Designing a Minibinder Against 5-Formyltetrahydrofolate Cyclo-Ligase

The surface this binder covers is a patch of largely hydrophobic strand residues, bordered by a helix and by loops carrying polar and charged groups. It belongs to 5-formyltetrahydrofolate cyclo-ligase from Atopobiaceae.

Target sequence: MTVLTYVSVSSEVSTRMFIECALRDGKTVAVPRCMPGRRLEFVAITFLDQLIAAPFGLLEPPKELPALTEEQMDASICIVPALLVDTKGYRLGYGAGFYDRFLSTYPGKKICLAYQQNLSRETLPHTAFDVAVDMVITELDVLTCA

Starting binder, 67 residues: MLEDLSKSEIQEYFAIVMLDLMEKGKTGNGKITEEEAKEVFKKYKKILPKEKYKKLKKVVLEFIKKQ

Folding the sequences together gives this model.
Amino acid sequence: MTVLTYVSVSSEVSTRMFIECALRDGKTVAVPRCMPGRRLEFVAITFLDQLIAAPFGLLEPPKELPALTEEQMDASICIVPALLVDTKGYRLGYGAGFYDRFLSTYPGKKICLAYQQNLSRETLPHTAFDVAVDMVITELDVLTCA
Amino acid sequence: MLEDLSKSEIQEYFAIVMLDLMEKGKTGNGKITEEEAKEVFKKYKKILPKEKYKKLKKVVLEFIKKQ
């Protein structure tokens, strides 16, 4: 199984233990590299210490590592960051513009990690260009988005 | 050792468990059975404190029921 995931920084829901466990289980773990034009590409890593410092306090894979193939992307799931998420799967904050662009053509399942306090029961403002996630996982619940 | 899991660690375990379950459902008819979930739960029973394991199991079984 191939998992696309953000590498948590700042106040984001942590993914460090998730990444290490997934790698230990023999899963392919790919993390984002920012590209010109607010594009994301995902790059497979084998251990967290491979990551290097990037602008804005981010960690990115080394430049020489190749991005995932389209076939690998088609067979993947994606862990998506957010500051706020609603029960329909719409998100605000935390690079939402980059992820909405990426997810607009992404065929895999989209899962958001959020703290329960940041799960809105009311629909968040969104446009036709916003992409809803399929599932939200909190510390208390797993929600399939409708 | 895992007696005092943080809120973030609990979420990461839920995410890992759901990942394992979705992998199993991919090989079935797209729905996860309670039997398949119990096999995944065995992995985490040894890792999580008793109270957290019970909560994880309850949340996941409720998700399976709603499928």

The binder lays its first helix across the patch, with support from its second and third. Each step applies one or more edits to the running best. All structures and outcomes here are computed rather than measured, so every statement about binding is a prediction.

1. Problem: Binder Lys7, early in the first helix, rests against target Tyr115 and Glu139. What follows from changing lysine 7 to valine? Solution: The prediction is about the same, and lysine stays. Valine touches both target residues too, suggesting that the positive charge adds little here.

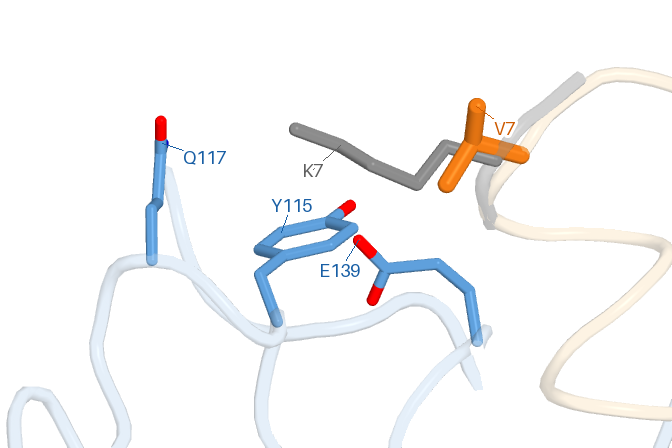
Lysine 7 to valine, with the old side chain gray, the new one orange, and target Tyr115, Gln117 and Glu139 blue. Each close-up shows one of several predicted models, with close polar atoms joined by dashes; only those that persist from model to model count as bonds in the text.

2. Problem: Binder Glu9 grazes target Met17, while binder Asp20 forms a salt bridge with target Lys27 near the like-charged target Asp25. How do glutamate 9 to isoleucine and aspartate 20 to tryptophan fare together? Solution: They bring a predicted loss and are dropped. The binder cannot be placed reliably. Trading a salt bridge for a bulky ring may hurt, but neither edit is tested alone.

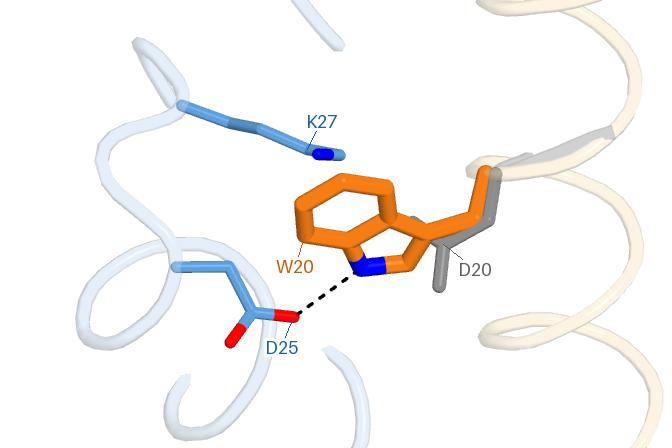
Aspartate 20 to tryptophan, with target Asp25 and Lys27.

3. Problem: Binder Gln11 hydrogen-bonds to the backbone of target Ala114, and binder Glu12 to that of target Arg16, Met17 and Phe18. What about glutamine 11 to lysine plus glutamate 12 to lysine? Solution: The design is predicted to bind far more weakly, and neither edit is kept. No dependable arrangement emerges. Backbone NH groups at the start of a helix welcome an acceptor, which lysine lacks, so position 12 is a plausible but unproven cause.

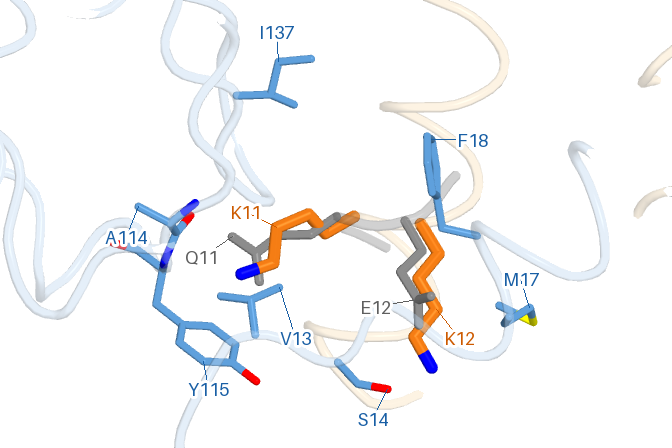
Glutamine 11 to lysine and glutamate 12 to lysine, with target Met17, Phe18 and Ala114.

4. Problem: Midway along the first helix, binder Met18 lies on target Met135, Ile137 and Val142. What does methionine 18 to tyrosine do? Solution: The modelled interface improves, giving a new running best. Tyrosine contacts target Ile77, Lys109, Ile111 and Met135, and hydrogen-bonds to that lysine. Its ring probably covers the hydrophobic strands well, while its hydroxyl suits their polar border.

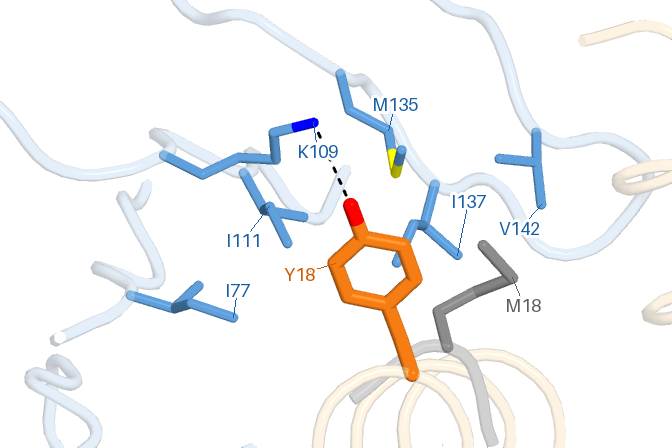
Methionine 18 to tyrosine, with target Ile77, Lys109, Ile111 and Met135.

5. Problem: Binder Ser8 touches Ser14 in a target loop. What is the effect of serine 8 to aspartate? Solution: The predicted effect is negative, so serine remains. Aspartate keeps that contact and adds a hydrogen bond to target Tyr115. The contacts do not explain the loss.

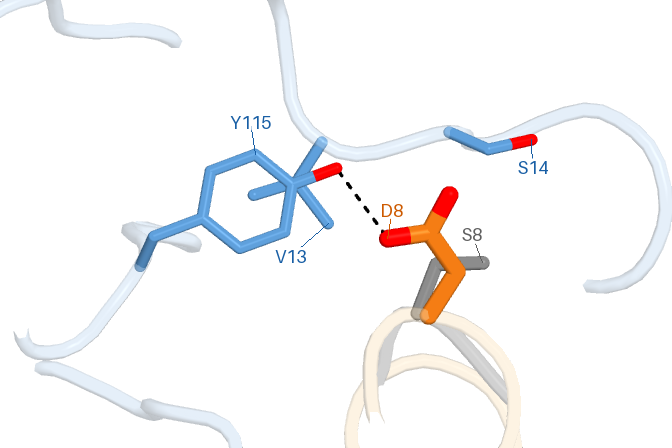
Serine 8 to aspartate, with target Val13, Ser14 and Tyr115.

6. Problem: Besides bonding to the target's backbone, binder Glu12 nestles against target Ser14, Thr15, Met17 and Phe18. How does glutamate 12 to phenylalanine compare? Solution: It comes out behind in the prediction and is set aside. The binder shifts, and the ring touches only target Met17 and Phe18. Hydrophobic contact apparently cannot replace the lost hydrogen bonds.

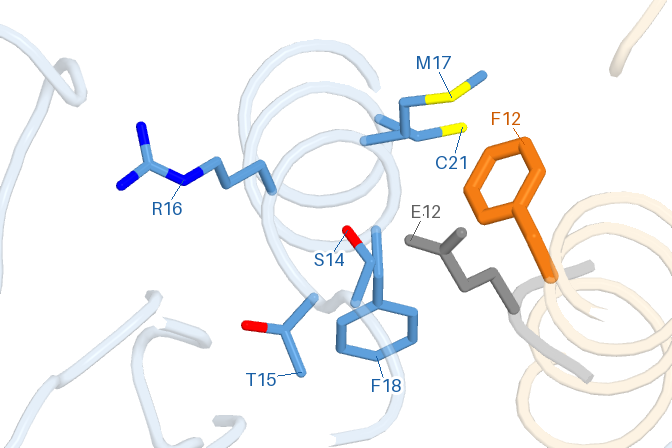
Glutamate 12 to phenylalanine, with target Ser14 through Phe18.

7. Problem: Binder Ser8 meets target Ser14, and binder Leu19 sits among target Val3, Phe18, Lys27 and Ile77. What comes of serine 8 to lysine with leucine 19 to glutamate? Solution: A large predicted loss rules out the pair. No trustworthy placement is found. Burying a charge among mostly hydrophobic neighbours is the likely cost, though the new lysine may contribute.

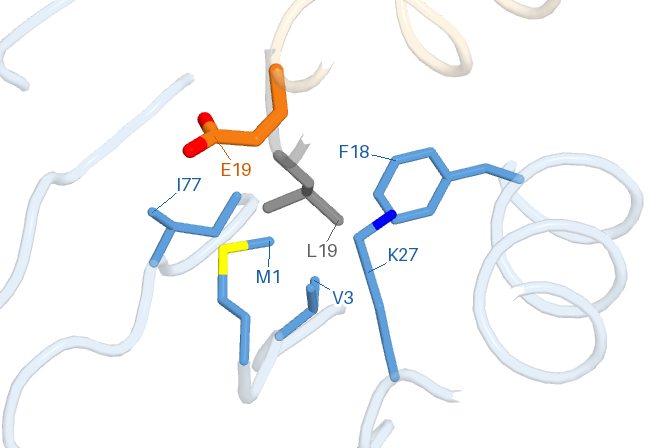
Leucine 19 to glutamate, with target Val3, Phe18, Lys27 and Ile77.

8. Problem: Binder Gln11 now touches target Val13, Ile137, Thr138 and Glu139, and bonds to the target's backbone at Ala114 and Ile137. What about glutamine 11 to aspartate? Solution: Predicted binding hardly changes, and the running best stands. Aspartate keeps the packing, loses those bonds and sits near the negative target Glu139. New hydrogen bonds from binder Ser8 and Glu12 to target Ser14 may compensate.

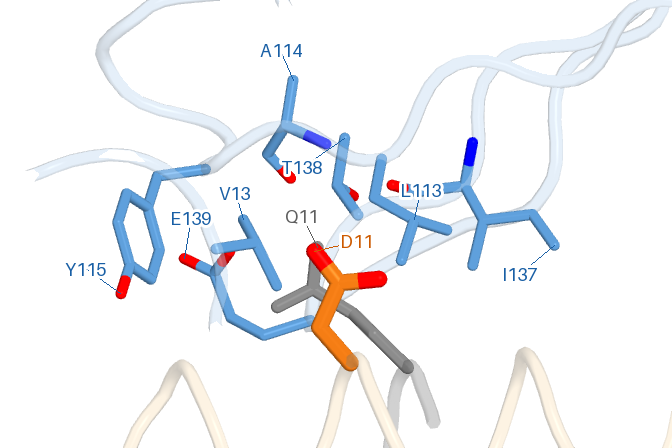
Glutamine 11 to aspartate, with target Val13, Ala114, Ile137 and Glu139.

9. Problem: Binder Ile16 faces Phe18, Cys21 and Ala22 on the target helix. Where does isoleucine 16 to leucine lead? Solution: It gives a predicted gain and is carried forward. Leucine has the same partners, while binder Leu19 gains target Met1 and binder Tyr18 loses its bond to target Lys109. These contacts offer no clear explanation, but leucine, unbranched at its beta carbon, may sit more comfortably in a helix.

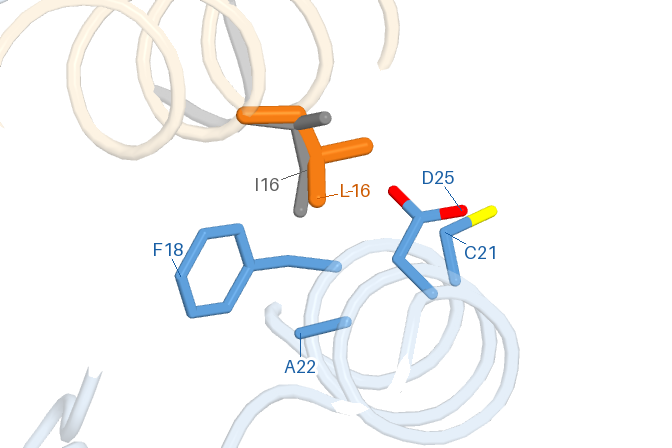
Isoleucine 16 to leucine, with target Phe18, Cys21 and Ala22.

10. Problem: Binder Phe14 leans on target Ile137 and Val142. What happens when phenylalanine 14 to tyrosine adds a hydroxyl? Solution: The modelled interface deteriorates sharply, so phenylalanine stays. The ring keeps its partners, but binder Phe63 loses target Val142, and binder Lys66 loses a salt bridge to target Asp141. Accommodating the hydroxyl may disturb the binder's third helix.

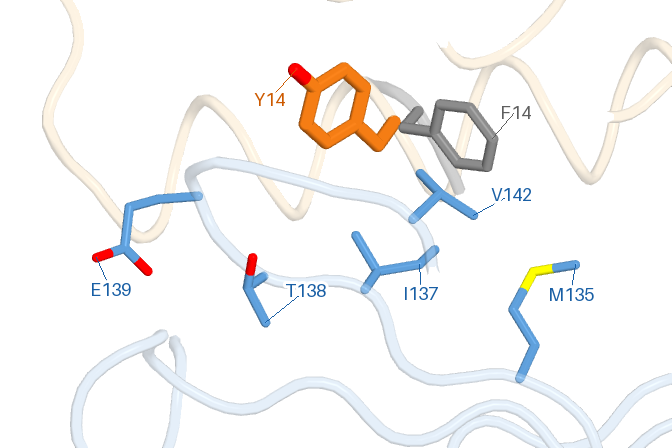
Phenylalanine 14 to tyrosine, with target Ile137 and Val142.

11. Problem: In the third helix, binder Phe63 contacts target Met135 and Val142. How does phenylalanine 63 to threonine fare? Solution: It comes out far behind in the prediction and is discarded. The binder shifts, and threonine only skims target Leu140 and Asp141. A small polar side chain probably cannot reach the hydrophobic surface the ring covers.

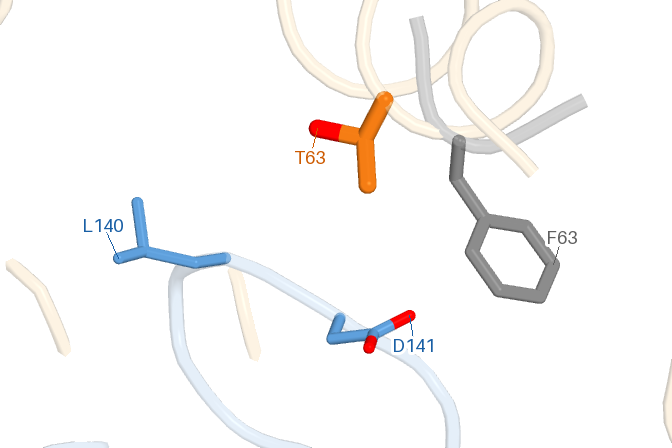
Phenylalanine 63 to threonine, with the old binder laid onto the new pose beside target Leu140 and Asp141.

12. Problem: Binder Glu12 still bonds to the backbone of target Arg16, Met17 and Phe18. What does glutamate 12 to glutamine do? Solution: The predicted effect is roughly neutral, and glutamate is retained. Glutamine bonds to the backbone of target Ser14, Met17 and Phe18. Taken with the phenylalanine result, this suggests that hydrogen bonding matters more here than negative charge.

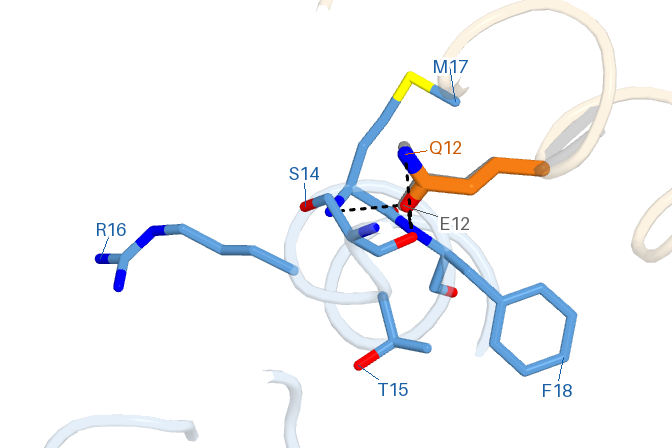
Glutamate 12 to glutamine, with target Ser14 through Phe18.

13. Problem: Binder Leu19 now touches target Met1, Val3, Lys27 and Ile77. What follows from leucine 19 to proline? Solution: The design is predicted to bind much more weakly, and leucine stays. The binder's position becomes uncertain. Proline offers less hydrophobic reach and lacks a backbone NH, so it probably damages both the packing and the helix.

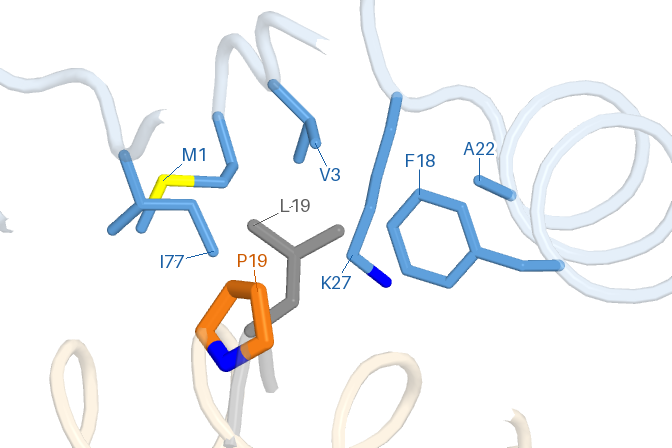
Leucine 19 to proline, with target Met1, Val3, Lys27 and Ile77.

14. Problem: Late in the first helix, binder Met22 only brushes target Met1, Ile77 and Lys109. What about methionine 22 to isoleucine? Solution: The edit comes out ahead in the prediction and joins the running best. Isoleucine settles on target Ile77, and the binder shifts, bringing its Tyr18 to target Val142, its Lys43 to target Asp25 and its Tyr44 to target Cys21. A compact, less flexible side chain may seat the whole binder better.

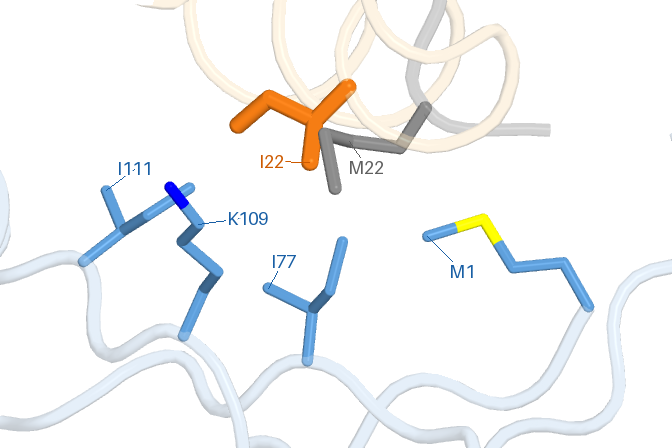
Methionine 22 to isoleucine, with target Met1, Ile77, Lys109 and Ile111.

15. Problem: Binder Gln11 bonds to the backbone of target Ala114 and Ile137, while binder Lys66, in the third helix, now has no lasting target partner. What do glutamine 11 to isoleucine and lysine 66 to arginine do together? Solution: The design is predicted to bind more tightly, and both edits are kept. Isoleucine contacts target Val13, Leu113, Tyr115, Thr138 and Glu139, while arginine lies against target Leu140 and bonds to its backbone. The hydrophobic packing, the new bond or both could be responsible.

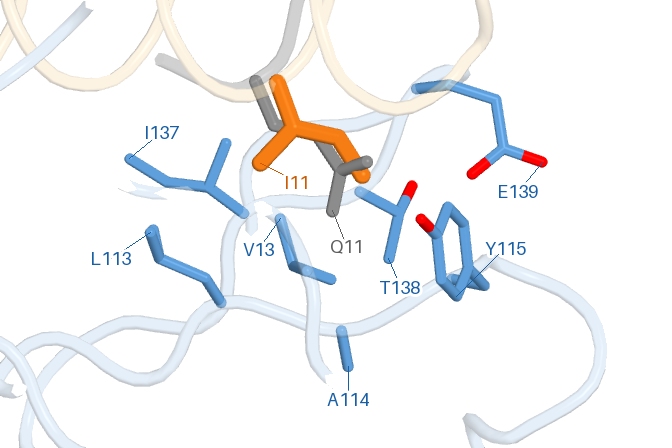
Glutamine 11 to isoleucine, with target Val13, Leu113 and Tyr115.

16. Problem: Binder Ser8 now bonds to the backbone of target Ser14 and touches target Tyr115. How does serine 8 to aspartate fare in this setting? Solution: The prediction is about level, leaving the running best unchanged. Aspartate keeps those contacts and again hydrogen-bonds to target Tyr115, while binder Lys7 gains a salt bridge to target Glu139. The contrast with step 5 suggests that this edit's effect depends on its surroundings.

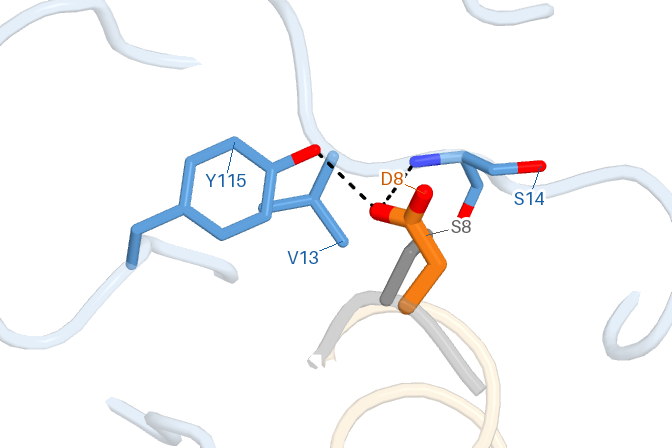
Serine 8 to aspartate, beside target Val13, Ser14 and Tyr115.

17. Problem: In the first helix, binder Tyr13 rests on target Met17. What results from tyrosine 13 to leucine? Solution: The modelled interface deteriorates, and tyrosine stays. Leucine still reaches target Met17, but despite new contacts elsewhere, binder loop residues Leu48 and Pro49 lose target Cys21 and Arg24 respectively. The larger ring may help position that loop.

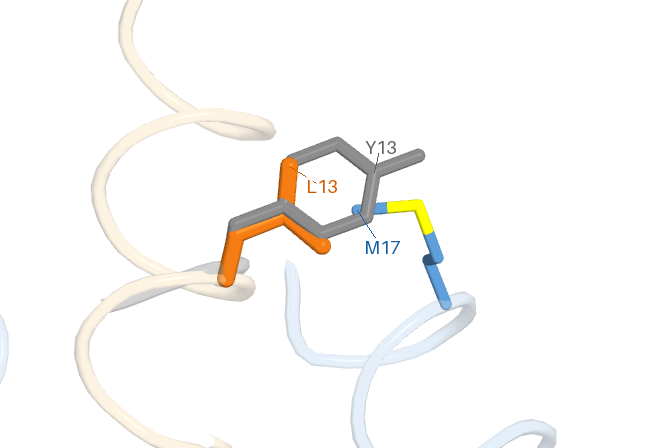
Tyrosine 13 to leucine, with target Met17.

The best design overall comes from step 15 and is predicted to bind far more tightly than the start. It carries glutamine 11 to isoleucine, isoleucine 16 to leucine, methionine 18 to tyrosine, methionine 22 to isoleucine and lysine 66 to arginine.

Final sequence: MLEDLSKSEIIEYFALVYLDLIEKGKTGNGKITEEEAKEVFKKYKKILPKEKYKKLKKVVLEFIKRQ

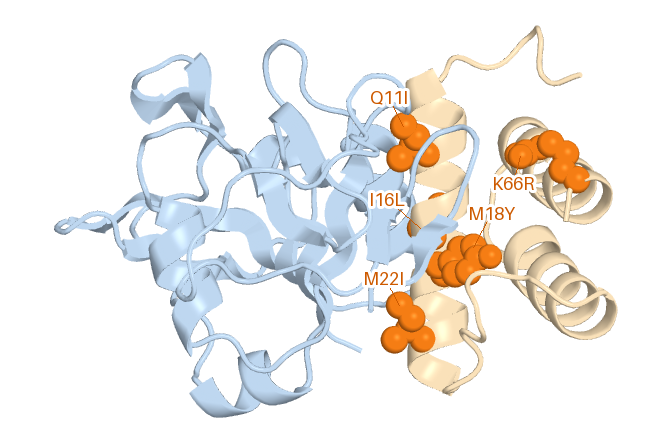
The whole final complex, with the target pale blue, the binder pale orange and side chains that differ from the start as orange spheres.

What, then, does this target want from a binder? The predictions favor a first helix with a well-fitted hydrophobic face: binder Phe14, Tyr18, Leu19 and Ile22 over the target's strands, and binder Tyr13 and Leu16 against its helix. At binder position 12 they favor a hydrogen-bond acceptor, glutamate or glutamine, for the backbone at the start of the target helix. The binder's third helix contributes the large ring of Phe63. Binder Ile11 and Arg66 are favored as a pair, with their separate shares unknown.

The predictions argue against a hydroxyl on binder Phe14, proline at 19, threonine at 63, phenylalanine at 12 and leucine at 13. Paired edits also warn, less conclusively, against a charge at binder position 19, lysines at 11 and 12, and isoleucine at 9 with tryptophan at 20. An added hydrogen bond is not enough in itself, since aspartate at binder position 8 makes one in both settings without a predicted gain.